Target, a beta-glucosidase from Flavobacteriaceae: MSYTDYQYSNLKIKSKIDINDERFSVSLKVKNIGDMDGTEIVQLYMSPIDKASTQKPIQLKGFERVELKTGEEKILTFNVSPEQFVQYKNNKWIVESGKYQLKIGASSTDIRLEGVIELKGKDVILENGRDVFFTMNKTK

Starting design, a 68-residue minibinder: RRRRRYKVTVTPRPVDGKPVLVIIYFTDDNGNLRVVEFFVPGSYSRDEIEALVKIVLGADEVDIYIRD

A model of the two together, with the target as the first chain:
């Protein structure tokens, strides 16, 4: 099946985030519970919790590679910007206040942790499309 | 561990400004059609998009059909 097994636990997020904050933290614990060393690519997905009858696609918002020896555990922190929640609507780049489902997993179909946050405040219009769409970790 | 091969349709949708919305349509292991999307910089290459698709699908190999 997989090369080794990972356990995700201890999701920590604030339930309410000021939409104007530069960033907020999403943290979790990942443990290699298998019997081989390996690397997990931990992925953060997001979708609005919408009043509409139409289901919206989930969006990838970040990922990190985590190298774990057997039995090893690490705490991962995604430093997320509310600006990453931007959508293109009515010819504008807009970050909408409201509730969002966060999903963390090993792939889009292998979700291990879920949480809800609320962006509080007025909707934010971004003048240009932003190039900061992922939370990335360039250093191990 | 076993190789997972997916046939995926990738629709790069230029959005006013710079980024491209990548929309992934695929059939999961249960036969259900799934849709996942993400924004990338407009400068991303096919190889960079393919790498992200593999991450999203948890797949070693993908057959990508690019529309537009």
């Amino acid at each position: 099946m997989s090369y080794t097994d990972y356990q995700y636990s201890n999701l920590k997020i604030k339930s309410k985030i000021d939409i104007n904050d530069e960033r907020f933290s999403v943290s979790l614990k990942v443990k290699n519970i298998g019997d081989m060393d390996g690397t997990e690519i931990v992925q953060l997905y997001m979708s609005p919790i919408d009043k509409a009858s139409t289901q919206k696609p989930i969006q990838l918002k970040g990922f990190e590679r985590v190298e774990l020896k057997t039995g090893e555990e690490k705490i991962l922190t995604f430093n997320v910007s509310p600006e990453q929640f931007v959508q293109y609507k009515n010819n504008k780049w807009i970050v909408e206040s409201g509730k969002y489902q966060l999903k963390i997993g090993a792939s889009s179909t292998d979700i291990r942790l879920e949480g809800v946050i609320e962006l509080k405040g007025k909707d934010v219009i971004l003048e240009n499309g932003r190039d900061v769409f992922f939370t990335m970790n360039k250093t191990k | 561990r076993r190789r997972r091969r997916y046939k995926v349709t990738v629709t790069p949708r230029p959005v006013d400004g710079k980024p491209v919305l990548v929309i992934i349509y695929f059939t999961d292991d249960n036969g259900n059609l799934r849709v996942v999307e993400f924004f990338v910089p407009g400068s991303y290459s096919r190889d960079e998009i393919e790498a992200l698709v593999k991450i999203v699908l948890g797949a070693d190999e993908v057959d990508i059909y690019i529309r537009d």

The site centres on target residues P57 to L60, where the binder's third strand docks through backbone hydrogen bonds from E37. On one side, the binder's helix rests against target I41, Q43, F63 and F134 and reaches S108. On the other, binder V15, D16, P19 and F39 gather around an aromatic patch formed by target Y88 and W93. All structures here are predicted, and every outcome is a model's assessment of those structures, with nothing measured. Each round makes substitutions in the parent sequence, the best binder up to that point.

Round 1 tests V56->A, which outperforms the starting design in silico and becomes the parent sequence. This helix position hydrogen bonds to target S108 through its backbone, and alanine keeps that arrangement. Binder R34 and V36 gain contact with target T109 and S108, respectively, while binder F38 loses target F134. Alanine favors a helix more than branched valine does, and its small size may let the neighboring strand settle closer to the target.

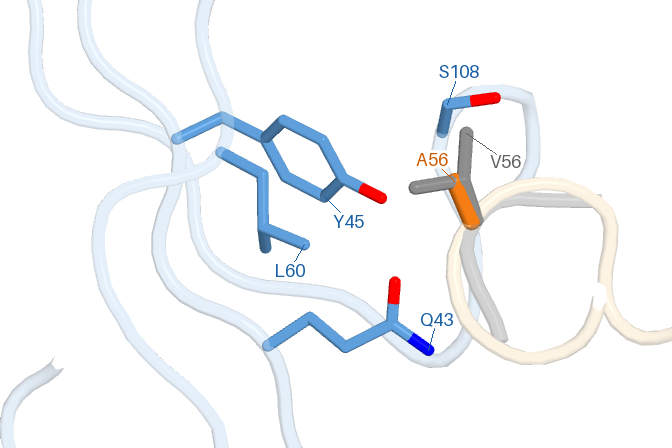
V56->A beside target Q43, Y45, L60 and S108, with the old side chain gray, the new one orange and target residues blue. These views use one predicted model apiece and draw its polar contacts as dashes; the description keeps to bonds found in a majority of the models.

In round 2, D16->P + P19->V + F39->Y outperforms the parent sequence, and all three are carried forward. Binder D16 has no stable contact in the parent model, whereas P16 lies against target Y88. In the second strand, V19 keeps target W93 and adds F133. Y39 also keeps target W93, reaches Q87 and F133, and hydrogen bonds to the backbone of Y88. Elsewhere, binder F38 gains target L60 and binder P41 gains target F133. Fuller coverage of the aromatic patch and a partner for the new hydroxyl plausibly both help, though the credit cannot be divided.

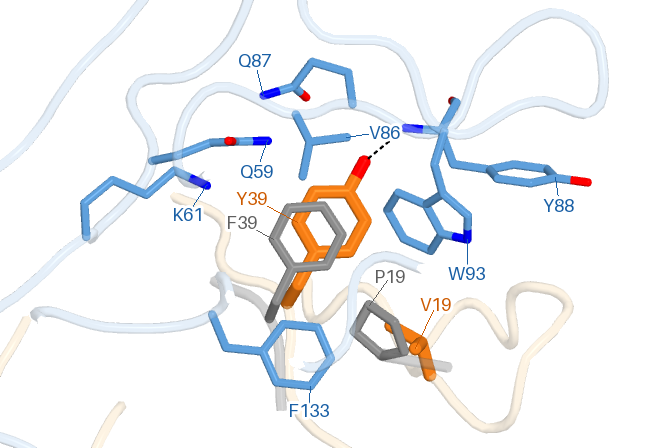
F39->Y and P19->V among target Q59, K61, V86, Q87, Y88, W93 and F133.

R2->I, in round 3, comes out about level with the parent sequence and is not kept. The arginine only grazes target Y3, and isoleucine finds no lasting partner, so this position near the binder's N-terminus appears to contribute little.

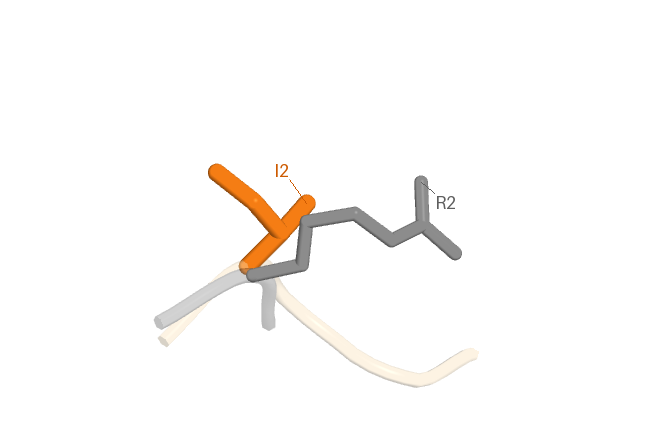
R2->I, with no target residue near enough to draw.

Round 4 makes E37->L, and the variant underperforms by a wide margin in silico. E37 pairs its backbone with target I58 and L60, lies against P57 and Q59, and also hydrogen bonds to Q59. With leucine, the binder cannot be placed with confidence. Leucine could in principle make the same backbone bonds, which suggests that the side chain matters too, perhaps because a polar tip suits target Q59. The parent sequence keeps E37.

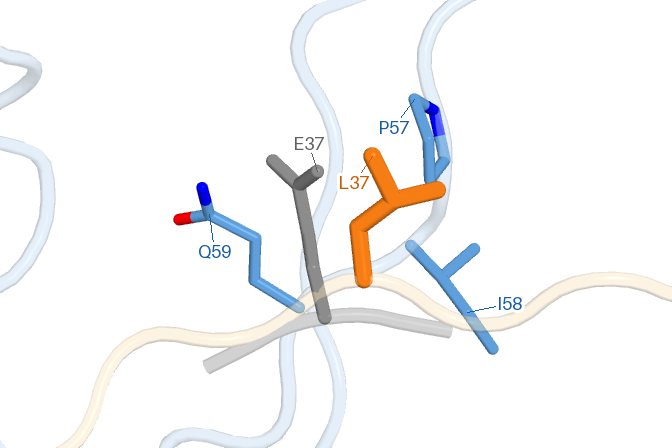
E37->L laid onto the earlier design's pose, with target P57, I58 and Q59.

With F38->V in round 5, the result is essentially unchanged, and the parent sequence stands. F38 touches target L60 and F134. Valine reaches only L60, and binder V36 loses target S108. A smaller nonpolar residue that favors strands seems sufficient here.

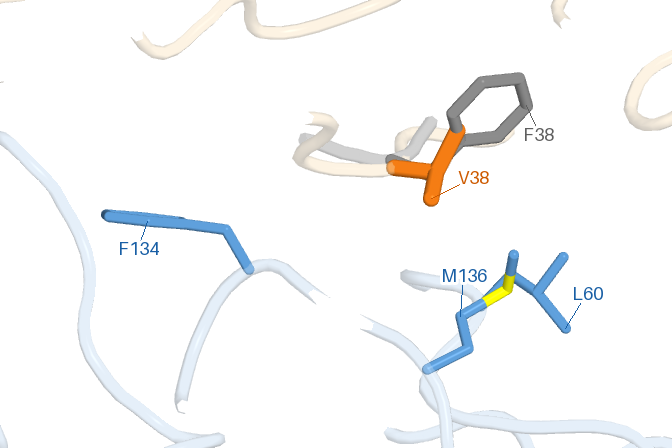
F38->V near target L60, F134 and M136.

Round 6, P41->W + L57->N, strongly underperforms and is dropped. In the parent sequence, P41 sits against target F133 from the third strand, while L57 in the helix just brushes target S107. The variant has no reliable placement from which to read contacts. Tryptophan may be too bulky, or asparagine may unsettle the helix, and either could account for the result.

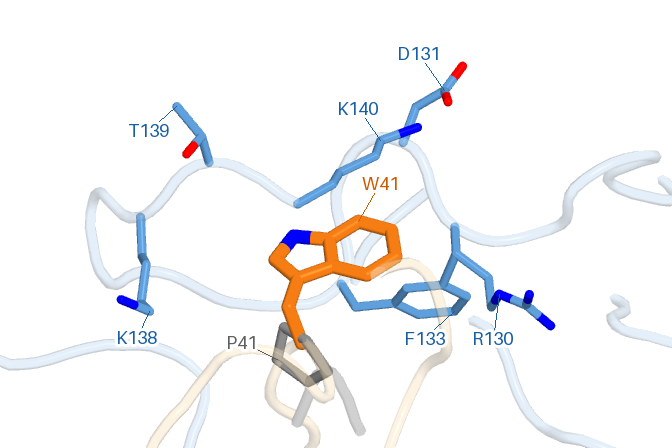
P41->W with target R130, D131, F133, K138, T139 and K140.

Round 7 combines R34->Q + L52->W + G58->V and underperforms heavily, so none is retained. Beforehand, binder R34 contacts target T109, binder L52 rests on target F63 and F134, and the binder's loop residue G58 skims target S107. Afterward the docking is uncertain. Crowding by tryptophan against the two phenylalanines is one possible cause, and the loss of glycine's backbone freedom just after the helix is another.

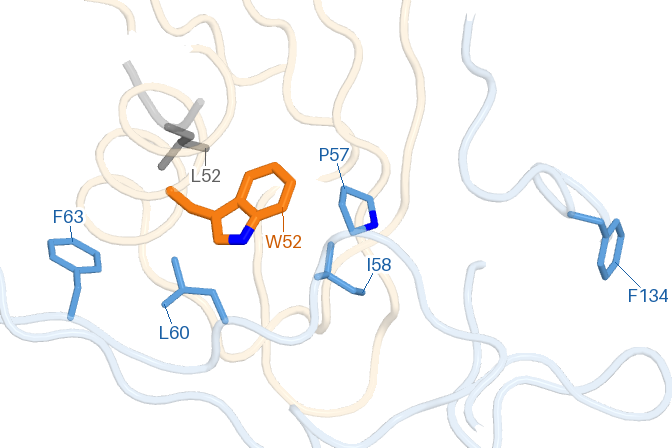
L52->W among target P57, I58, L60, F63 and F134.

V15->L + R34->E, in round 8, outperforms the parent sequence in silico and replaces it. The partners stay the same: position 15 in the first strand meets target Y88 and W93, and position 34 meets target T109. The longer leucine may fit the aromatic rings more closely, and the charge reversal may suit its surroundings, but the contacts do not reveal which matters.

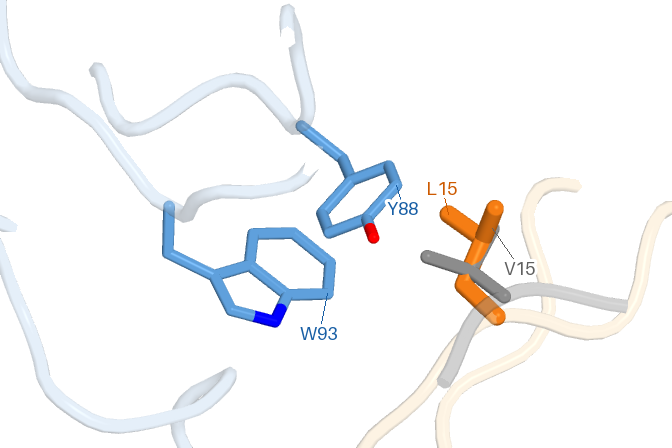
V15->L against target Y88 and W93.

Round 9 tries F38->V in this new background and roughly ties with the parent sequence, which keeps phenylalanine. This time valine retains both target L60 and F134. Binder Y39 gains target Q59, while binder V36 again loses target S108. The repeat supports the view that position 38 does not need an aromatic ring.

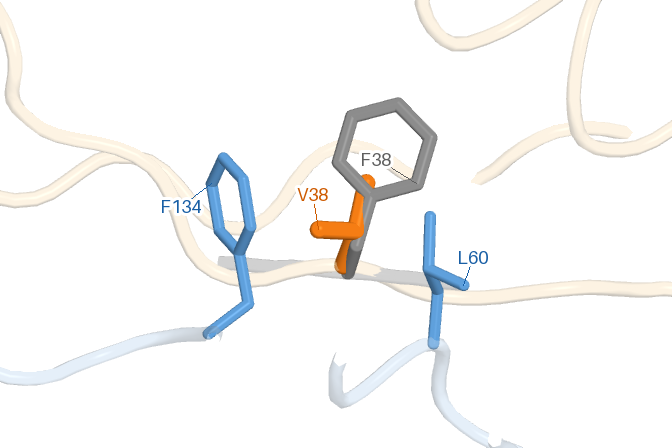
F38->V beside target L60 and F134.

In round 10, D60->E makes no appreciable difference and is not adopted. This binder loop residue stays on target M1, and the longer glutamate adds a hydrogen bond to target Y3. Binder V40 also picks up target F134. A hydrogen bond near a chain end, where flexibility and competition from water are likely, may be worth little.

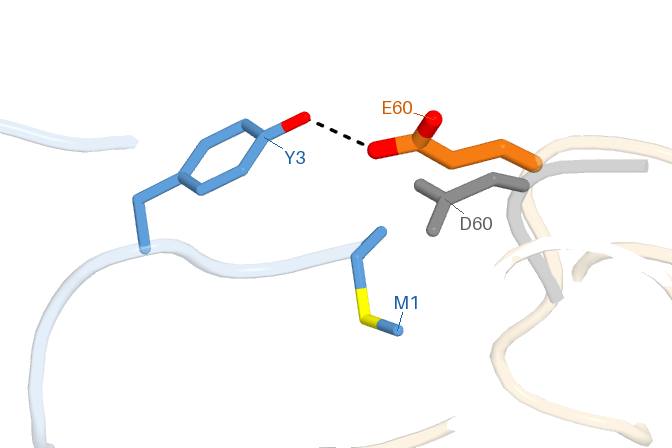
D60->E with target M1 and Y3.

Round 11 introduces F38->H, which underperforms sharply in silico and is discarded. Histidine still touches target L60 and F134 and even adds a hydrogen bond to the L60 backbone. Around it, binder P16 loses its backbone hydrogen bond to target W93, binder V36 leaves target S108, and binder E37 no longer lies against target Q59. Since valine is tolerated, the likely cost is placing a polar ring in a hydrophobic spot.

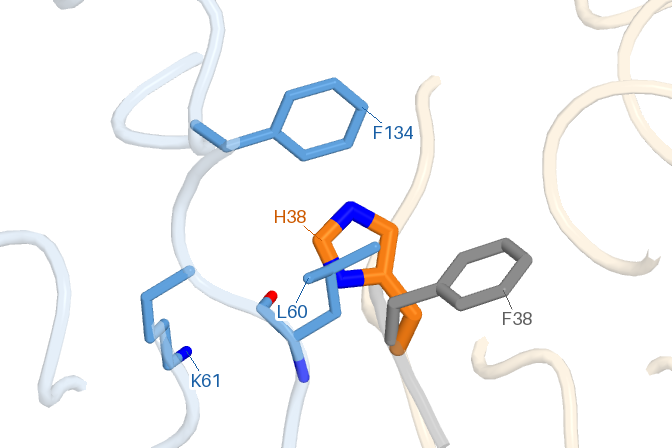
F38->H near target L60, K61 and F134.

For round 12, L15->E + G58->E falls far below the parent sequence and is set aside. L15 normally covers target Y88 and W93, and G58 lightly touches target M1, A106 and S107. The variant yields no trustworthy complex. A carboxylate is probably a poor match for the aromatic patch, but position 58 may also lack room for a side chain, as could be true in round 7.

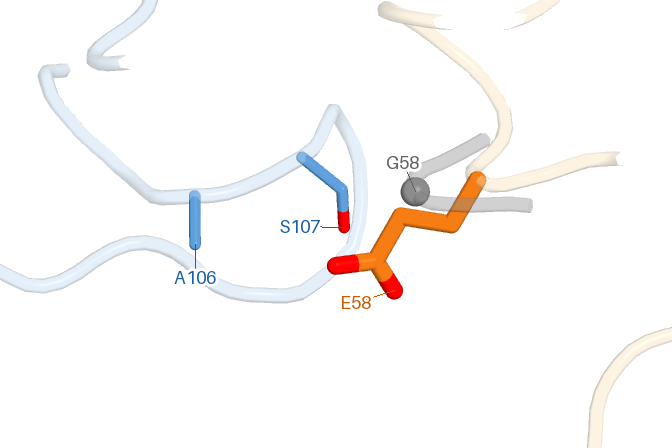
G58->E beside target A106 and S107.

Round 13 pairs P16->R + A56->N and greatly underperforms, leaving the parent sequence in place. P16 contacts target Y88 and hydrogen bonds through its backbone to target W93, while arginine holds no consistent contact. N56 trades alanine's backbone bonds to target S108 for a hydrogen bond to target Y45 and contact with L60. The binder shifts, and its Y39 loses a hydrogen bond to target Q87. A larger residue at 56 may displace the helix, which would fit round 1, although losing the proline could matter as much.

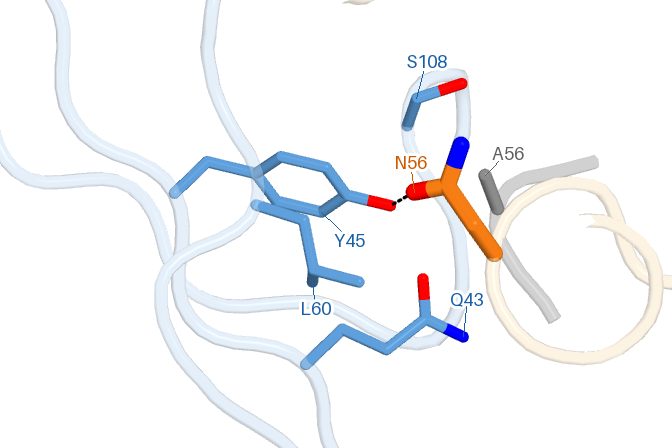
A56->N among target Q43, Y45, L60 and S108.

L15->W + L52->M, in round 14, underperforms by a large margin and is not kept. Tryptophan stays on target W93 but leaves Y88 for L126, R130 and F133. Methionine keeps target F63 and loses F134. Binder A56 gains a backbone hydrogen bond to target Y45, but binder P16 loses both target Y88 and W93, and binder V19 also loses W93. The large ring seems to win its new contacts at its neighbors' expense, and thinner packing under the helix may add to the cost.

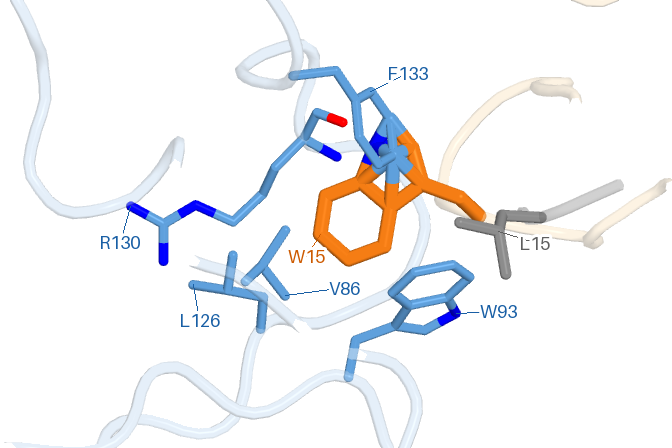
L15->W with the old binder laid onto the new pose, showing target V86, W93, L126, R130 and F133.

Round 15 tests I55->T, which underperforms in silico, though less severely than the preceding variant. From the helix, isoleucine contacts target I41, Q43 and F63. Threonine keeps the latter two and the backbone hydrogen bond to Q43, but loses I41. Both side chains are beta-branched, so the difference probably lies in isoleucine's longer, wholly nonpolar reach. I55 stays.

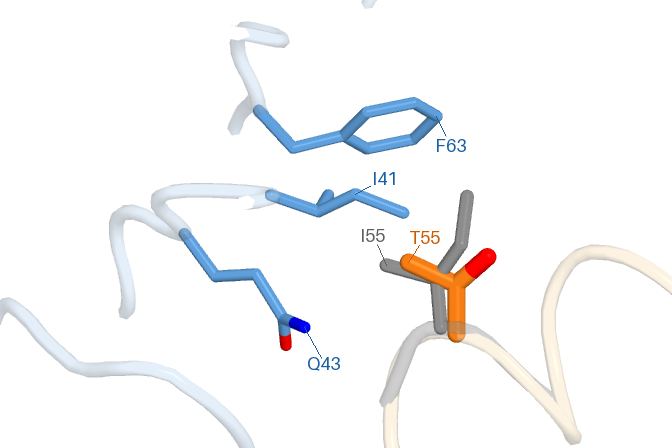
I55->T against target I41, Q43 and F63.

In round 16, F38->Y strongly underperforms and is rejected. Tyrosine remains on target L60 and loses F134. That loss alone is an unlikely explanation, because valine also gives up F134 in round 5 without penalty. Taken with histidine, the result suggests that this spot disfavors polar groups, and the hydroxyl may also crowd it.

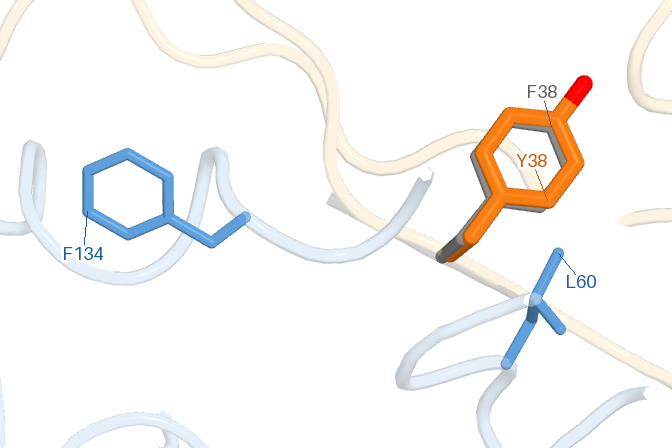
F38->Y beside target L60 and F134.

Round 17 brings G17->H + V19->M + A59->E, which trails the parent sequence by a wide margin and is not carried forward. Where the loop glycine only grazes target N128, histidine rests on it and hydrogen bonds to target W93. M19 keeps target W93 and F133 but loses G129, and E59 gives up alanine's faint contact with target M1. Binder P16 loses its backbone bond to W93, and binder E34 leaves target T109. Histidine may compete with the P16 backbone for W93, but no single substitution can be blamed.

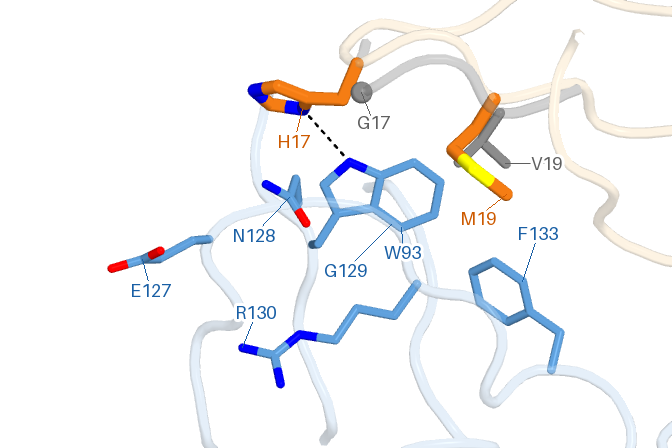
V19->M and G17->H with target W93, E127, N128, G129, R130 and F133.

Round 18, R1->Q + Y39->T + I55->Q, underperforms heavily in silico and is dropped. In the parent sequence, R1 hydrogen bonds to the backbone of target S2. Y39 lies on target W93 and bonds to Q87 and the Y88 backbone, and I55 covers target I41, Q43 and F63. No dependable docking emerges for the variant. Threonine is probably too short to replace tyrosine, and a polar residue at 55 echoes round 15, but the effects cannot be separated.

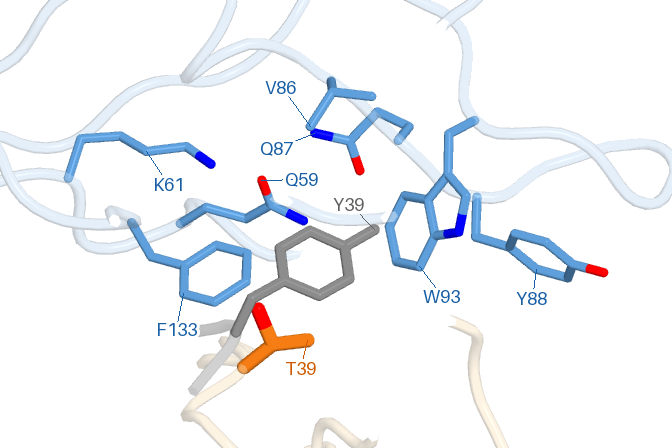
Y39->T laid onto the earlier design's pose, with target Q59, K61, V86, Q87, Y88, W93 and F133.

The best design overall is the one from round 8, carrying V15->L + D16->P + P19->V + R34->E + F39->Y + V56->A. It far outperforms the starting design in silico, and its interface is predicted with confidence.

Final sequence: RRRRRYKVTVTPRPLPGKVVLVIIYFTDDNGNLEVVEFYVPGSYSRDEIEALVKIALGADEVDIYIRD

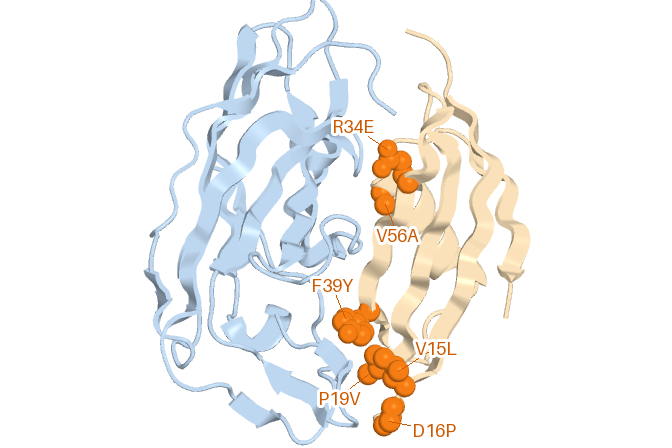
The whole final complex, with the target pale blue, the binder pale orange and side chains that differ from the start as orange spheres.

The predictions favor a binder whose strand pairs with the backbone of target I58 and L60. Along that strand they prefer glutamate over leucine at 37, and a nonpolar side chain at 38, either phenylalanine or valine, facing target L60 and F134. Around target Y88, W93 and F133, they favor binder L15, P16, V19 and Y39, with the tyrosine supplying hydrogen bonds as well as packing. These residues, like E34, are supported only in combination. On the helix, the favored pattern is isoleucine at 55 reaching target I41, a small alanine at 56 with its backbone bonded to target S108, and, less certainly, leucine at 52.

For predicted binding, the clearest things to avoid are polar rings at binder position 38, leucine at 37 and threonine at 55. Combined substitutions also caution against tryptophan at 15, 41 or 52, a charge at 15, asparagine at 56 and replacing G58. The changes tried at peripheral positions 2 and 60 make little difference, and an added hydrogen bond is no guarantee of a better modelled interface, especially when existing packing is lost alongside it.